Scientist: The target is a histidine kinase from Rhodobacterales, possibly just one domain of it. Its site is a largely helical surface, with hydrophobic side chains among charged ones and an arginine-bearing loop alongside.

The target sequence is: MKIRDVLKAKAQRALVTLPQGETLRAAAERLSQERIGTVVISNDGTQADGILSERDIVRRLASEGAGALERKVEEVMTRNVITCDPDETLDAALATMTDGRFRHMPVVEGGGMIGILSLGDAVKARLDEVAYERDAMEEMIKGH

The starting design, a 63-residue minibinder, is: MSDFSESEYFEYLERETRIALEILQDSDDDDEIFAAAKRVMRLSRLGARARRRILRKLARALN

Predicted structure:
């Protein structure tokens, strides 16, 4: 199974990005509107400048109080984002995220971002694959 | 008997992978999350081995 297949299975939503100059308040609002837990930070929509999660925002609120909402996302985001290619295998992506202990990778093709893969997405894709294999085995057994 | 046992084995793999997914969705503990991810990788390897074995067995039966 390839990362490209996982992105197709997620149903095609436009990739959500925010520029570096946005506030944490704006980021929290966008995460809520889109019903997502993590957003890619990008000034040009093609380069992954950083990743920002709900957990990052909550951590800042806990340490700084409500004033944290006025900080810019570039001050809080995870930098040095690890990306992947859609022709890489799901197993390679799982290993990369697990070994590096991070939960999201933007998917890049032809110099631009085409999606984002989460650890949850990868495991869900594996679950669907195992369920399909079980059903296929049952049909072969019934047919013989 | 062995064909039915193999079907039950894939049901086990599915159940264990589902448990791991629930951990990834519900846990706030990074150690628990990445341990669950490691378990999925191991389950995936076991599933691939089992699938190859079953396919070879079926190919022999059809020839």
């Amino acid at each position: 199974m390839k990362i490209r297949d996982v992105l197709k299975a997620k149903a095609q939503r436009a990739l959500v990005t925010l520029p570096q100059g946005e506030t944490l308040r704006a980021a929290a609002e966008r995460l809520s509107q889109e019903r997502i837990g993590t957003v890619v930070i990008s000034n040009d929509g093609t380069q992954a400048d950083g990743i920002l999660s709900e957990r990052d925002i909550v951590r800042r609120l806990a340490s700084e109080g409500a004033g944290a909402l006025e900080r810019k996302v570039e001050e809080v985001m995870t930098r040095n984002v690890i990306t992947c290619d859609p022709d890489e295998t799901l197993d390679a992506a799982l290993a990369t995220m697990t070994d590096g202990r991070f939960r999201h990778m933007p998917v890049v093709e032809g110099g631009g971002m085409i999606g984002i893969l989460s650890l949850g997405d990868a495991v869900k894709a594996r679950l669907d694959e195992v369920a399909y294999e079980r059903d296929a085995m049952e049909e072969m057994i019934k047919g013989h | 008997m062995s064909d039915f046992s193999e079907s039950e084995y894939f049901e086990y793999l599915e159940r264990e992978t589902r448990i791991a997914l629930e951990i990834l969705q519900d846990s706030d503990d990074d150690d628990e999350i990445f341990a669950a991810a490691k378990r999925v990788m191991r389950l995936s390897r076991l599933g691939a081995r089992a699938r190859r074995r079953i396919l070879r067995k079926l190919a022999r039966a059809l020839n």

Colleague: The binder lays two helices across that site. All the structures and binding changes here are computed predictions, not measurements. Each trial is compared with the working design, meaning the best one so far.

Scientist: How does glutamate in place of Leu55 affect binding?

Colleague: Predicted binding improves, and the replacement enters the working design. Neither side chain at this position in the binder's second helix keeps a contact with the target, so the contacts don't explain the gain.

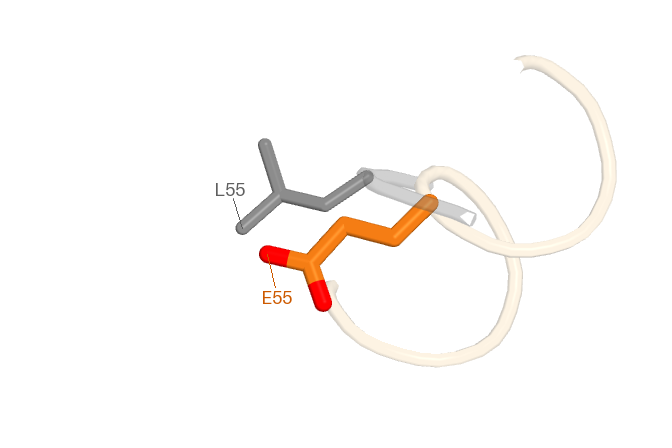
Glutamate in place of Leu55, with the old side chain gray and the new one orange; target residues, blue in close-ups, are too distant to appear. These views use one predicted model apiece and draw its polar contacts as dashes; only those that persist from model to model count as bonds in the text.

Scientist: Does binding survive phenylalanine in place of Ile33 intact?

Colleague: No, it is predicted to weaken sharply, so Ile33 stays. That second-helix isoleucine only grazes target Arg103 and Leu119, while the ring rests against both. However, binder Leu24 loses target Leu119, and binder Arg51 loses its salt bridge to target Glu133. Accommodating the ring may disturb the fit elsewhere.

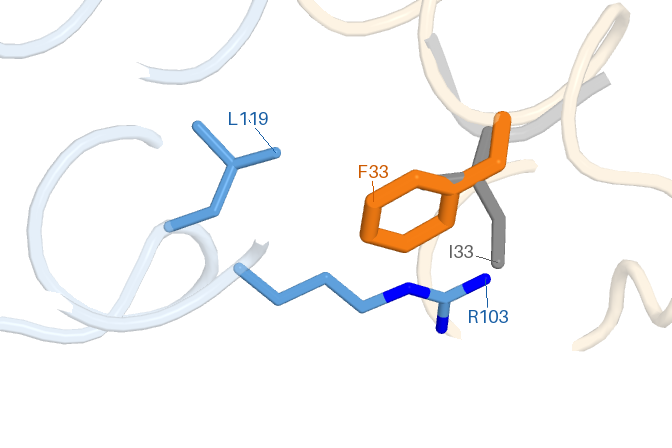
Phenylalanine in place of Ile33, with target Arg103 and Leu119.

Scientist: For tighter binding, is it worth synthesizing a variant with isoleucine in place of Ala20 and phenylalanine in place of Ile33?

Colleague: Likely yes: predicted binding improves, and both are carried forward. On the first helix, Ile20 reaches target Leu127, where alanine had no lasting contact. The binder shifts, with Phe33 against target Arg103 and Gly120. Binder Tyr9 gains target Met137, and binder Phe10 gains target Glu138 and Ile141, though some other contacts go. Ile20 seems to favor a placement that accommodates the ring, but its effect alone is unknown.

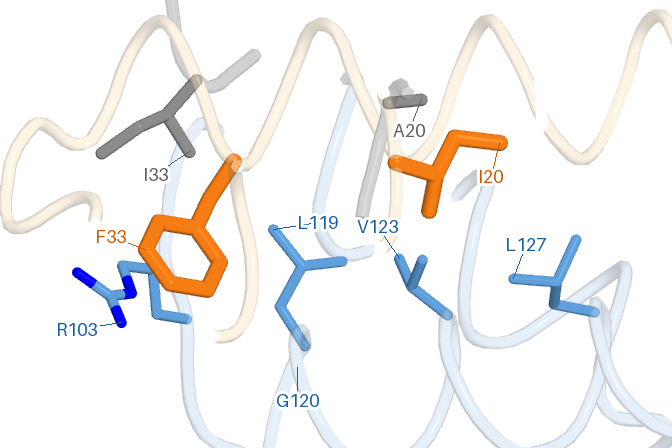
Isoleucine in place of Ala20 and phenylalanine in place of Ile33, with target Arg103, Leu119, Gly120, Val123 and Leu127.

Scientist: What would you anticipate from alanine in place of Gly47?

Colleague: A large predicted decline, so glycine stays. This second-helix position brushes target Met137, and alanine also brushes Glu133. Binder Leu43 gains target Val130, but binder Asp30 and Phe33 lose packing against target Arg103 and Gly120, respectively. Even a methyl group here may alter how the helix sits.

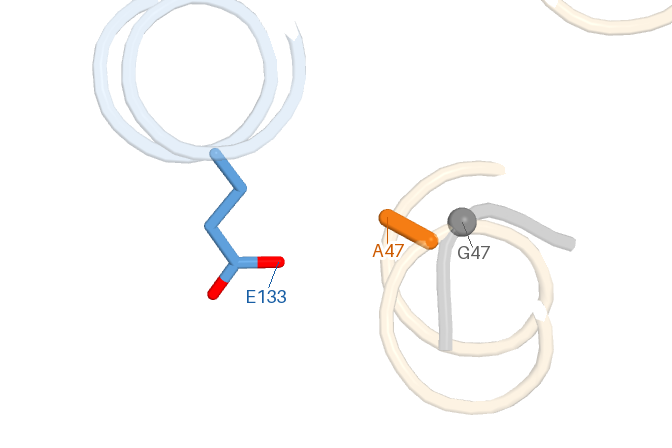
Alanine in place of Gly47, with target Glu133.

Scientist: What is the effect of isoleucine in place of Leu46?

Colleague: Modelled binding suffers, and leucine is kept. Neither residue holds a target contact from this second-helix position. Binder Leu43 again gains target Val130 while binder Phe33 loses Gly120 on the target, suggesting an indirect effect, perhaps because beta-branched isoleucine suits helices less well.

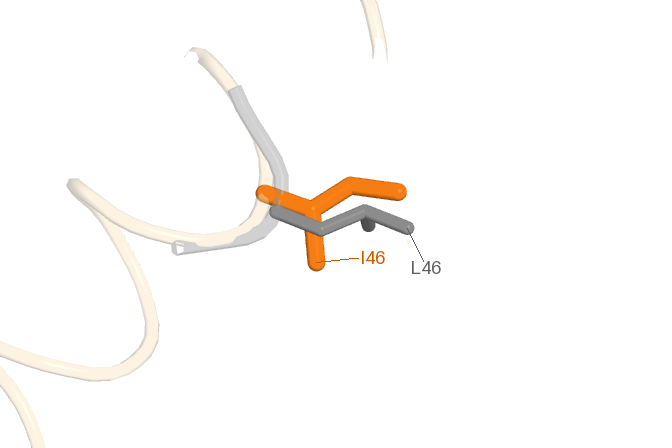
Isoleucine in place of Leu46, with no target residue near enough to draw.

Scientist: Does binding hold up with methionine in place of Thr17 and arginine in place of Leu21?

Colleague: Yes, it is predicted to stay about level, and the working design stands. Both first-helix positions keep touching target Leu127. The longer Met17 adds target Val130 and Ala131, while Arg21 gives up target Lys124. Binder Glu14 also gains a salt bridge to target Arg134. Gains and losses may cancel.

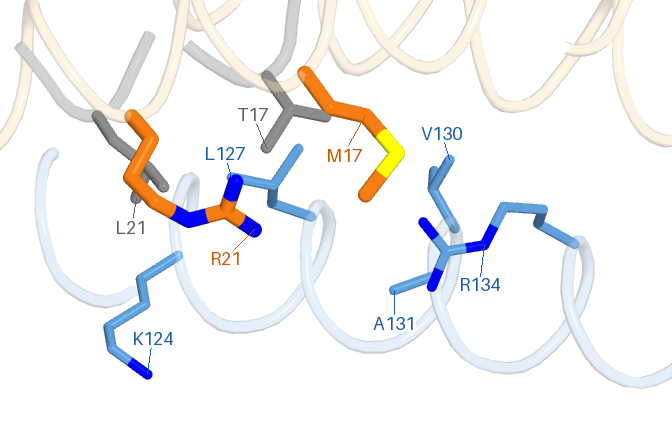
Methionine in place of Thr17 and arginine in place of Leu21, with target Lys124, Leu127, Val130, Ala131 and Arg134.

Scientist: Is aspartate in place of Glu14, together with alanine in place of Gly47, worth making?

Colleague: No, it is expected to bind far worse, and neither is kept. First-helix Asp14 forms a salt bridge to target Arg134, where glutamate had no stable partner. Ala47, like glycine, only skims target Met137, and the packing lost with alanine alone is lost again. That earlier trial makes Ala47 the likelier cause.

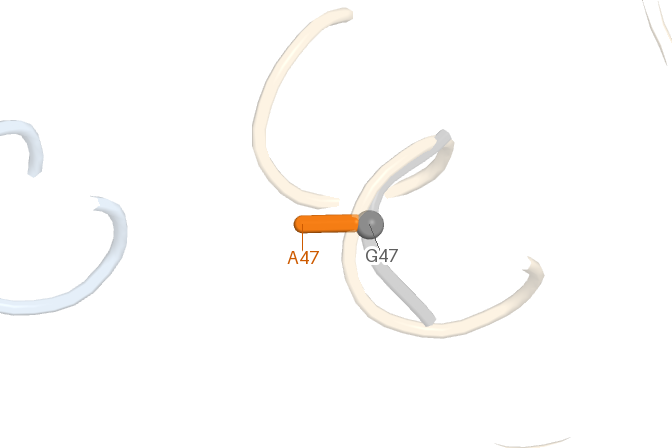
Alanine in place of Gly47, with no target residue near enough to draw.

Scientist: What would you expect from methionine in place of Phe33?

Colleague: Essentially no change in predicted binding, so Phe33 remains. Methionine still lies against target Arg103 and trades target Gly120 for Leu119. A flexible hydrophobic chain apparently serves about as well as a ring here.

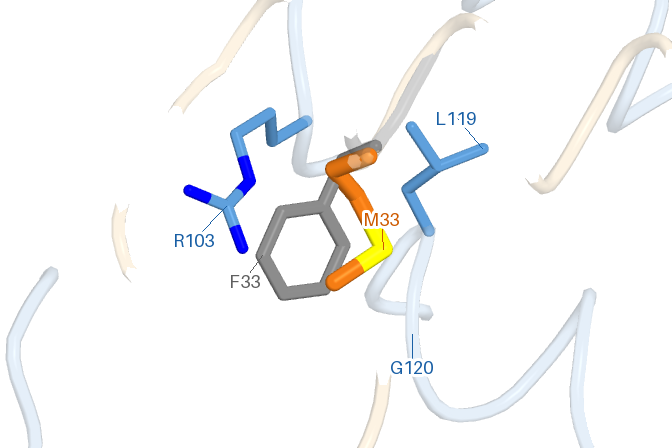
Methionine in place of Phe33, with target Arg103, Leu119 and Gly120.

Scientist: How would you characterise threonine in place of Asp28?

Colleague: Computed binding is essentially unaltered, and aspartate stays. Either residue in this binder loop makes a backbone hydrogen bond to target Arg55, which probably explains why the side chain matters little.

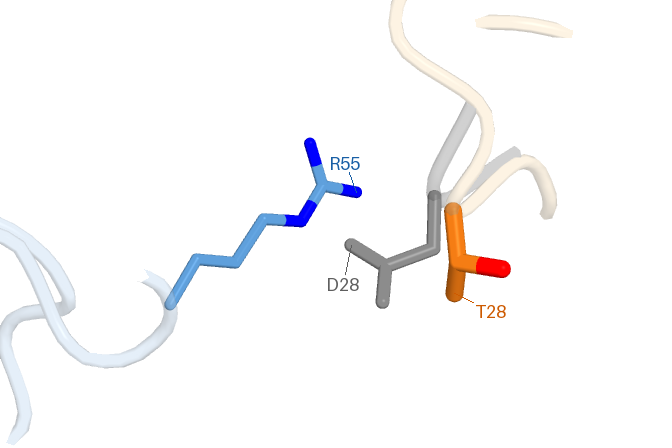
Threonine in place of Asp28, with target Arg55.

Scientist: Does binding withstand arginine in place of Leu21 plus alanine in place of Ser44?

Colleague: Yes, it is predicted to be about the same, and neither is adopted. Arg21 exchanges leucine's packing against target Lys124 and Leu127 for a salt bridge to target Asp128. On the second helix, Ala44 lacks serine's hydroxyl and loses the hydrogen bond to target Arg126. These changes may offset each other, or both may be minor.

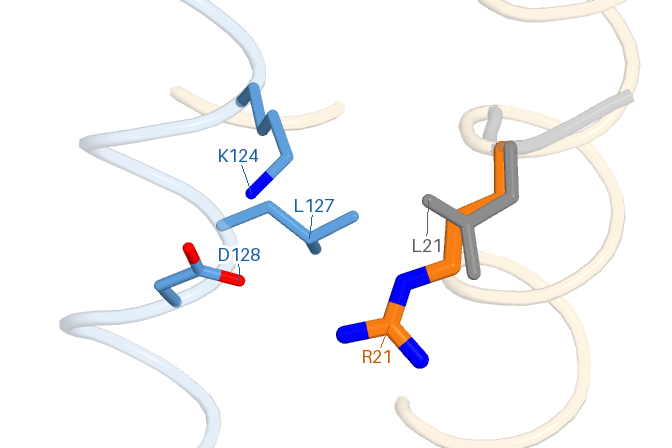
Arginine in place of Leu21, with target Lys124, Leu127 and Asp128.

Scientist: Would aspartate in place of Glu14 and isoleucine in place of Arg49 merit synthesis?

Colleague: Probably not; predicted binding looks unchanged, so the working design stands. Asp14 again pairs with target Arg134, while second-helix position 49 has no persistent target contact either way. The added salt bridge may be worth little, as is common where water competes for the charges.

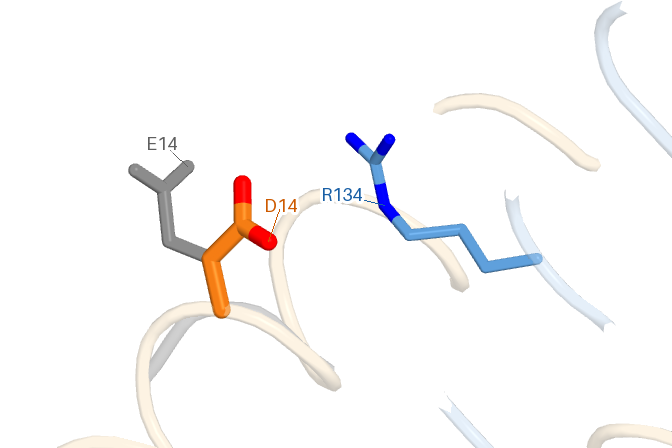
Aspartate in place of Glu14, with target Arg134.

Scientist: What do you anticipate with aspartate in place of Glu6 and glutamate in place of Ala36?

Colleague: A steep decline in modelled binding, so both are dropped. First-helix Glu6 leans on target Ile141, a contact the shorter aspartate loses. Second-helix Ala36 lightly touches target Val123, whereas glutamate finds no steady partner. The binder shifts, and its Tyr9 and Phe10 both lose target Met137. A charge near hydrophobic surface could be costly, but the two effects can't be separated.

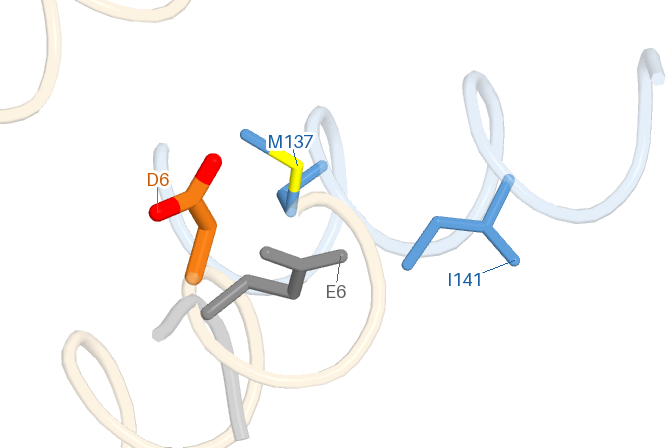
Aspartate in place of Glu6, with target Met137 and Ile141.

Scientist: What is the effect of methionine in place of Gly47 with valine in place of Ile54?

Colleague: Predicted binding suffers greatly, and neither is retained. Met47 reaches well beyond glycine to lie against target Glu133, Arg134 and Met137, yet binder Asp30 and Phe33 lose the same packing as with Ala47. Farther along the second helix, the smaller Val54 keeps target Met137 and Ile141 but loses Met140. This fits a preference for glycine at 47, though valine may contribute.

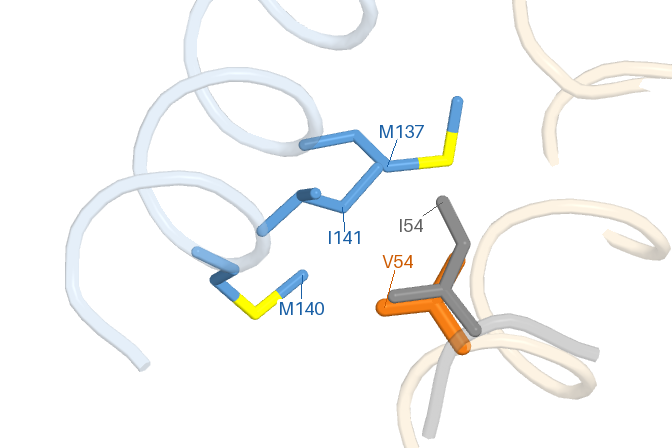
Valine in place of Ile54, with target Met137, Met140 and Ile141.

Scientist: Does binding survive glutamate in place of Phe33 and lysine in place of Phe34 intact?

Colleague: No, it weakens in the prediction, so both rings stay. Glu33 swaps packing against target Arg103 and Gly120 for a salt bridge to that arginine. Binder Phe34 nestles among target Thr98, Arg101, Phe102, Arg103 and Leu119; lysine keeps only the Thr98 packing and brings a positive charge near Arg101. Lost packing and repulsion plausibly outweigh the new bridge.

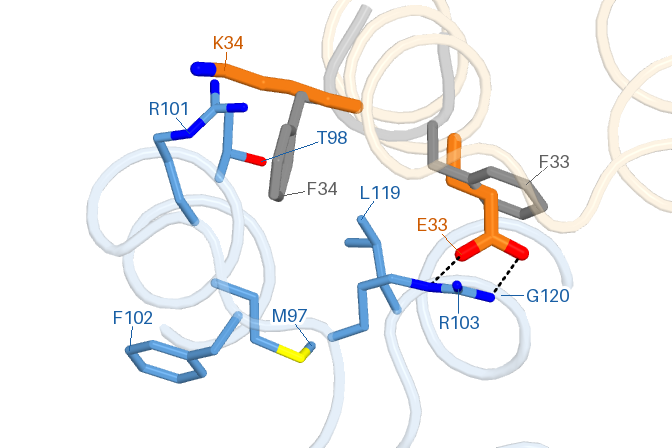
Glutamate in place of Phe33 and lysine in place of Phe34, with target residues including Thr98, Arg101, Phe102, Arg103 and Leu119.

Scientist: Is tyrosine in place of Leu21, with alanine in place of Phe34, worth synthesizing?

Colleague: No, it is expected to bind worse, and the working design stands. Tyr21 keeps target Leu127 but loses Lys124, and Ala34 only grazes target Thr98 and Leu119. Binder Asp28 gains a backbone hydrogen bond to target Arg103. Removing the ring's broad packing is a plausible cause, although neither replacement is isolated.

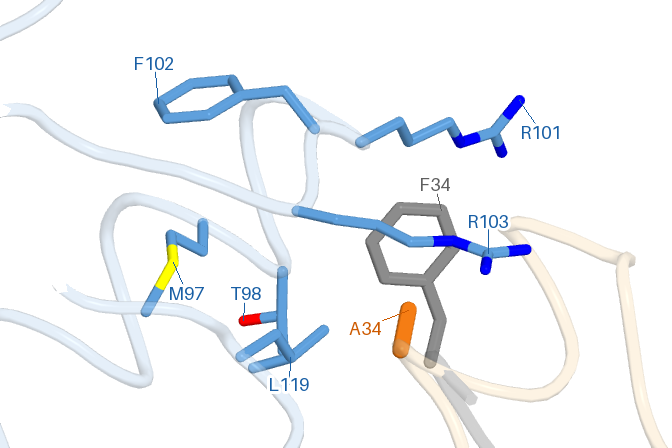
Alanine in place of Phe34, with target Met97, Thr98, Arg101, Phe102, Arg103 and Leu119.

Scientist: What outcome would you expect from leucine in place of Phe10?

Colleague: A decline in predicted binding, so phenylalanine stays. This first-helix ring spans target Arg134, Met137, Glu138 and Ile141. Leucine keeps the two charged residues but loses both hydrophobic ones, suggesting that reach matters as well as hydrophobicity.

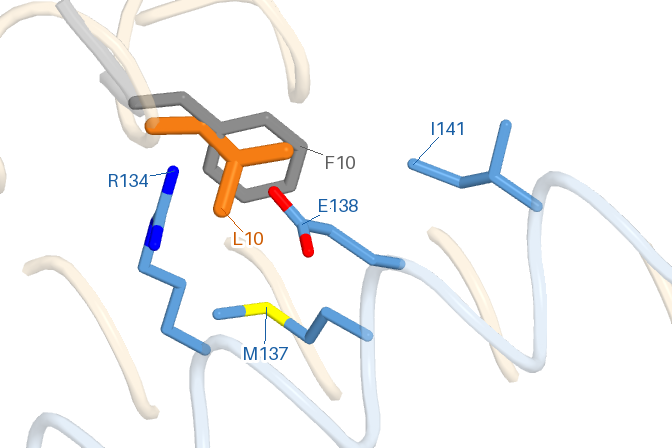
Leucine in place of Phe10, with target Arg134, Met137, Glu138 and Ile141.

Scientist: How do isoleucine in place of Phe10 and glutamate in place of Asp30 affect binding?

Colleague: Computed binding suffers badly, and neither is kept. Ile10 loses target Ile141. Early in the second helix, Glu30 preserves the salt bridges to target Arg55 and Arg103 but no longer packs against the latter. Despite some gains elsewhere, binder Ile20 loses target Leu127 and binder Leu21 loses target Lys124. Losing the ring probably hurts again, but its share is uncertain.

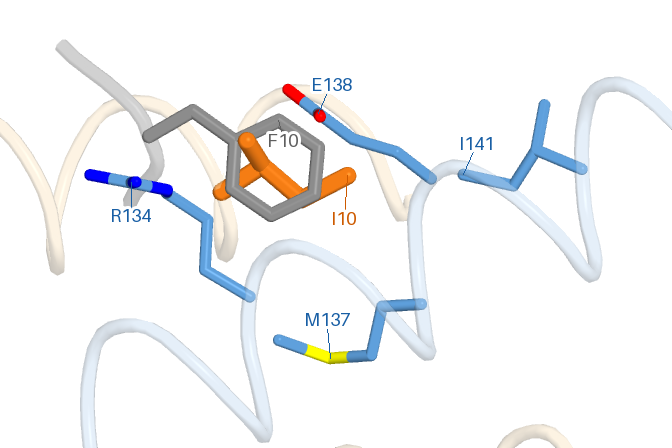
Isoleucine in place of Phe10, with target Arg134, Met137, Glu138 and Ile141.

Scientist: Which design is best overall?

Colleague: The one with glutamate in place of Leu55, isoleucine in place of Ala20 and phenylalanine in place of Ile33. It is predicted to bind far better than the start, with a confidently modelled interface.

Its sequence is: MSDFSESEYFEYLERETRIILEILQDSDDDDEFFAAAKRVMRLSRLGARARRRIERKLARALN

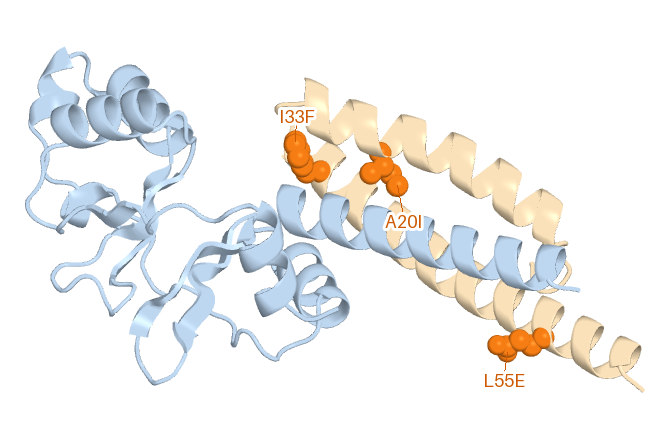
The final complex, with the target pale blue, the binder pale orange and side chains that differ from the start as orange spheres.

Scientist: What does this target want from a binder?

Colleague: The predictions favor an aromatic anchor toward each end of the site: binder Phe10 against target Met137 and Ile141, and binder Phe34 against the target's Arg101 to Arg103 loop and Leu119. Between them, they favor hydrophobic Ile20 on target Leu127, paired with phenylalanine or methionine at binder position 33. In the best model, binder Ile54 and Leu58 cover target Met140, while binder Asp30 and Asp31 pair with target arginines. Glutamate is favored over leucine at binder position 55, for reasons the contacts don't show.

Binder positions 14, 17, 21, 28, 44 and 49 appear more tolerant, though mostly judged in pairs, and extra salt bridges bring no evident gain. The predictions argue against shrinking either anchor, adding a side chain at Gly47, putting isoleucine at 46, introducing Phe33 without Ile20, or combining Asp6 with Glu36. They favor added packing only where the rest of the binder can still sit well on the target.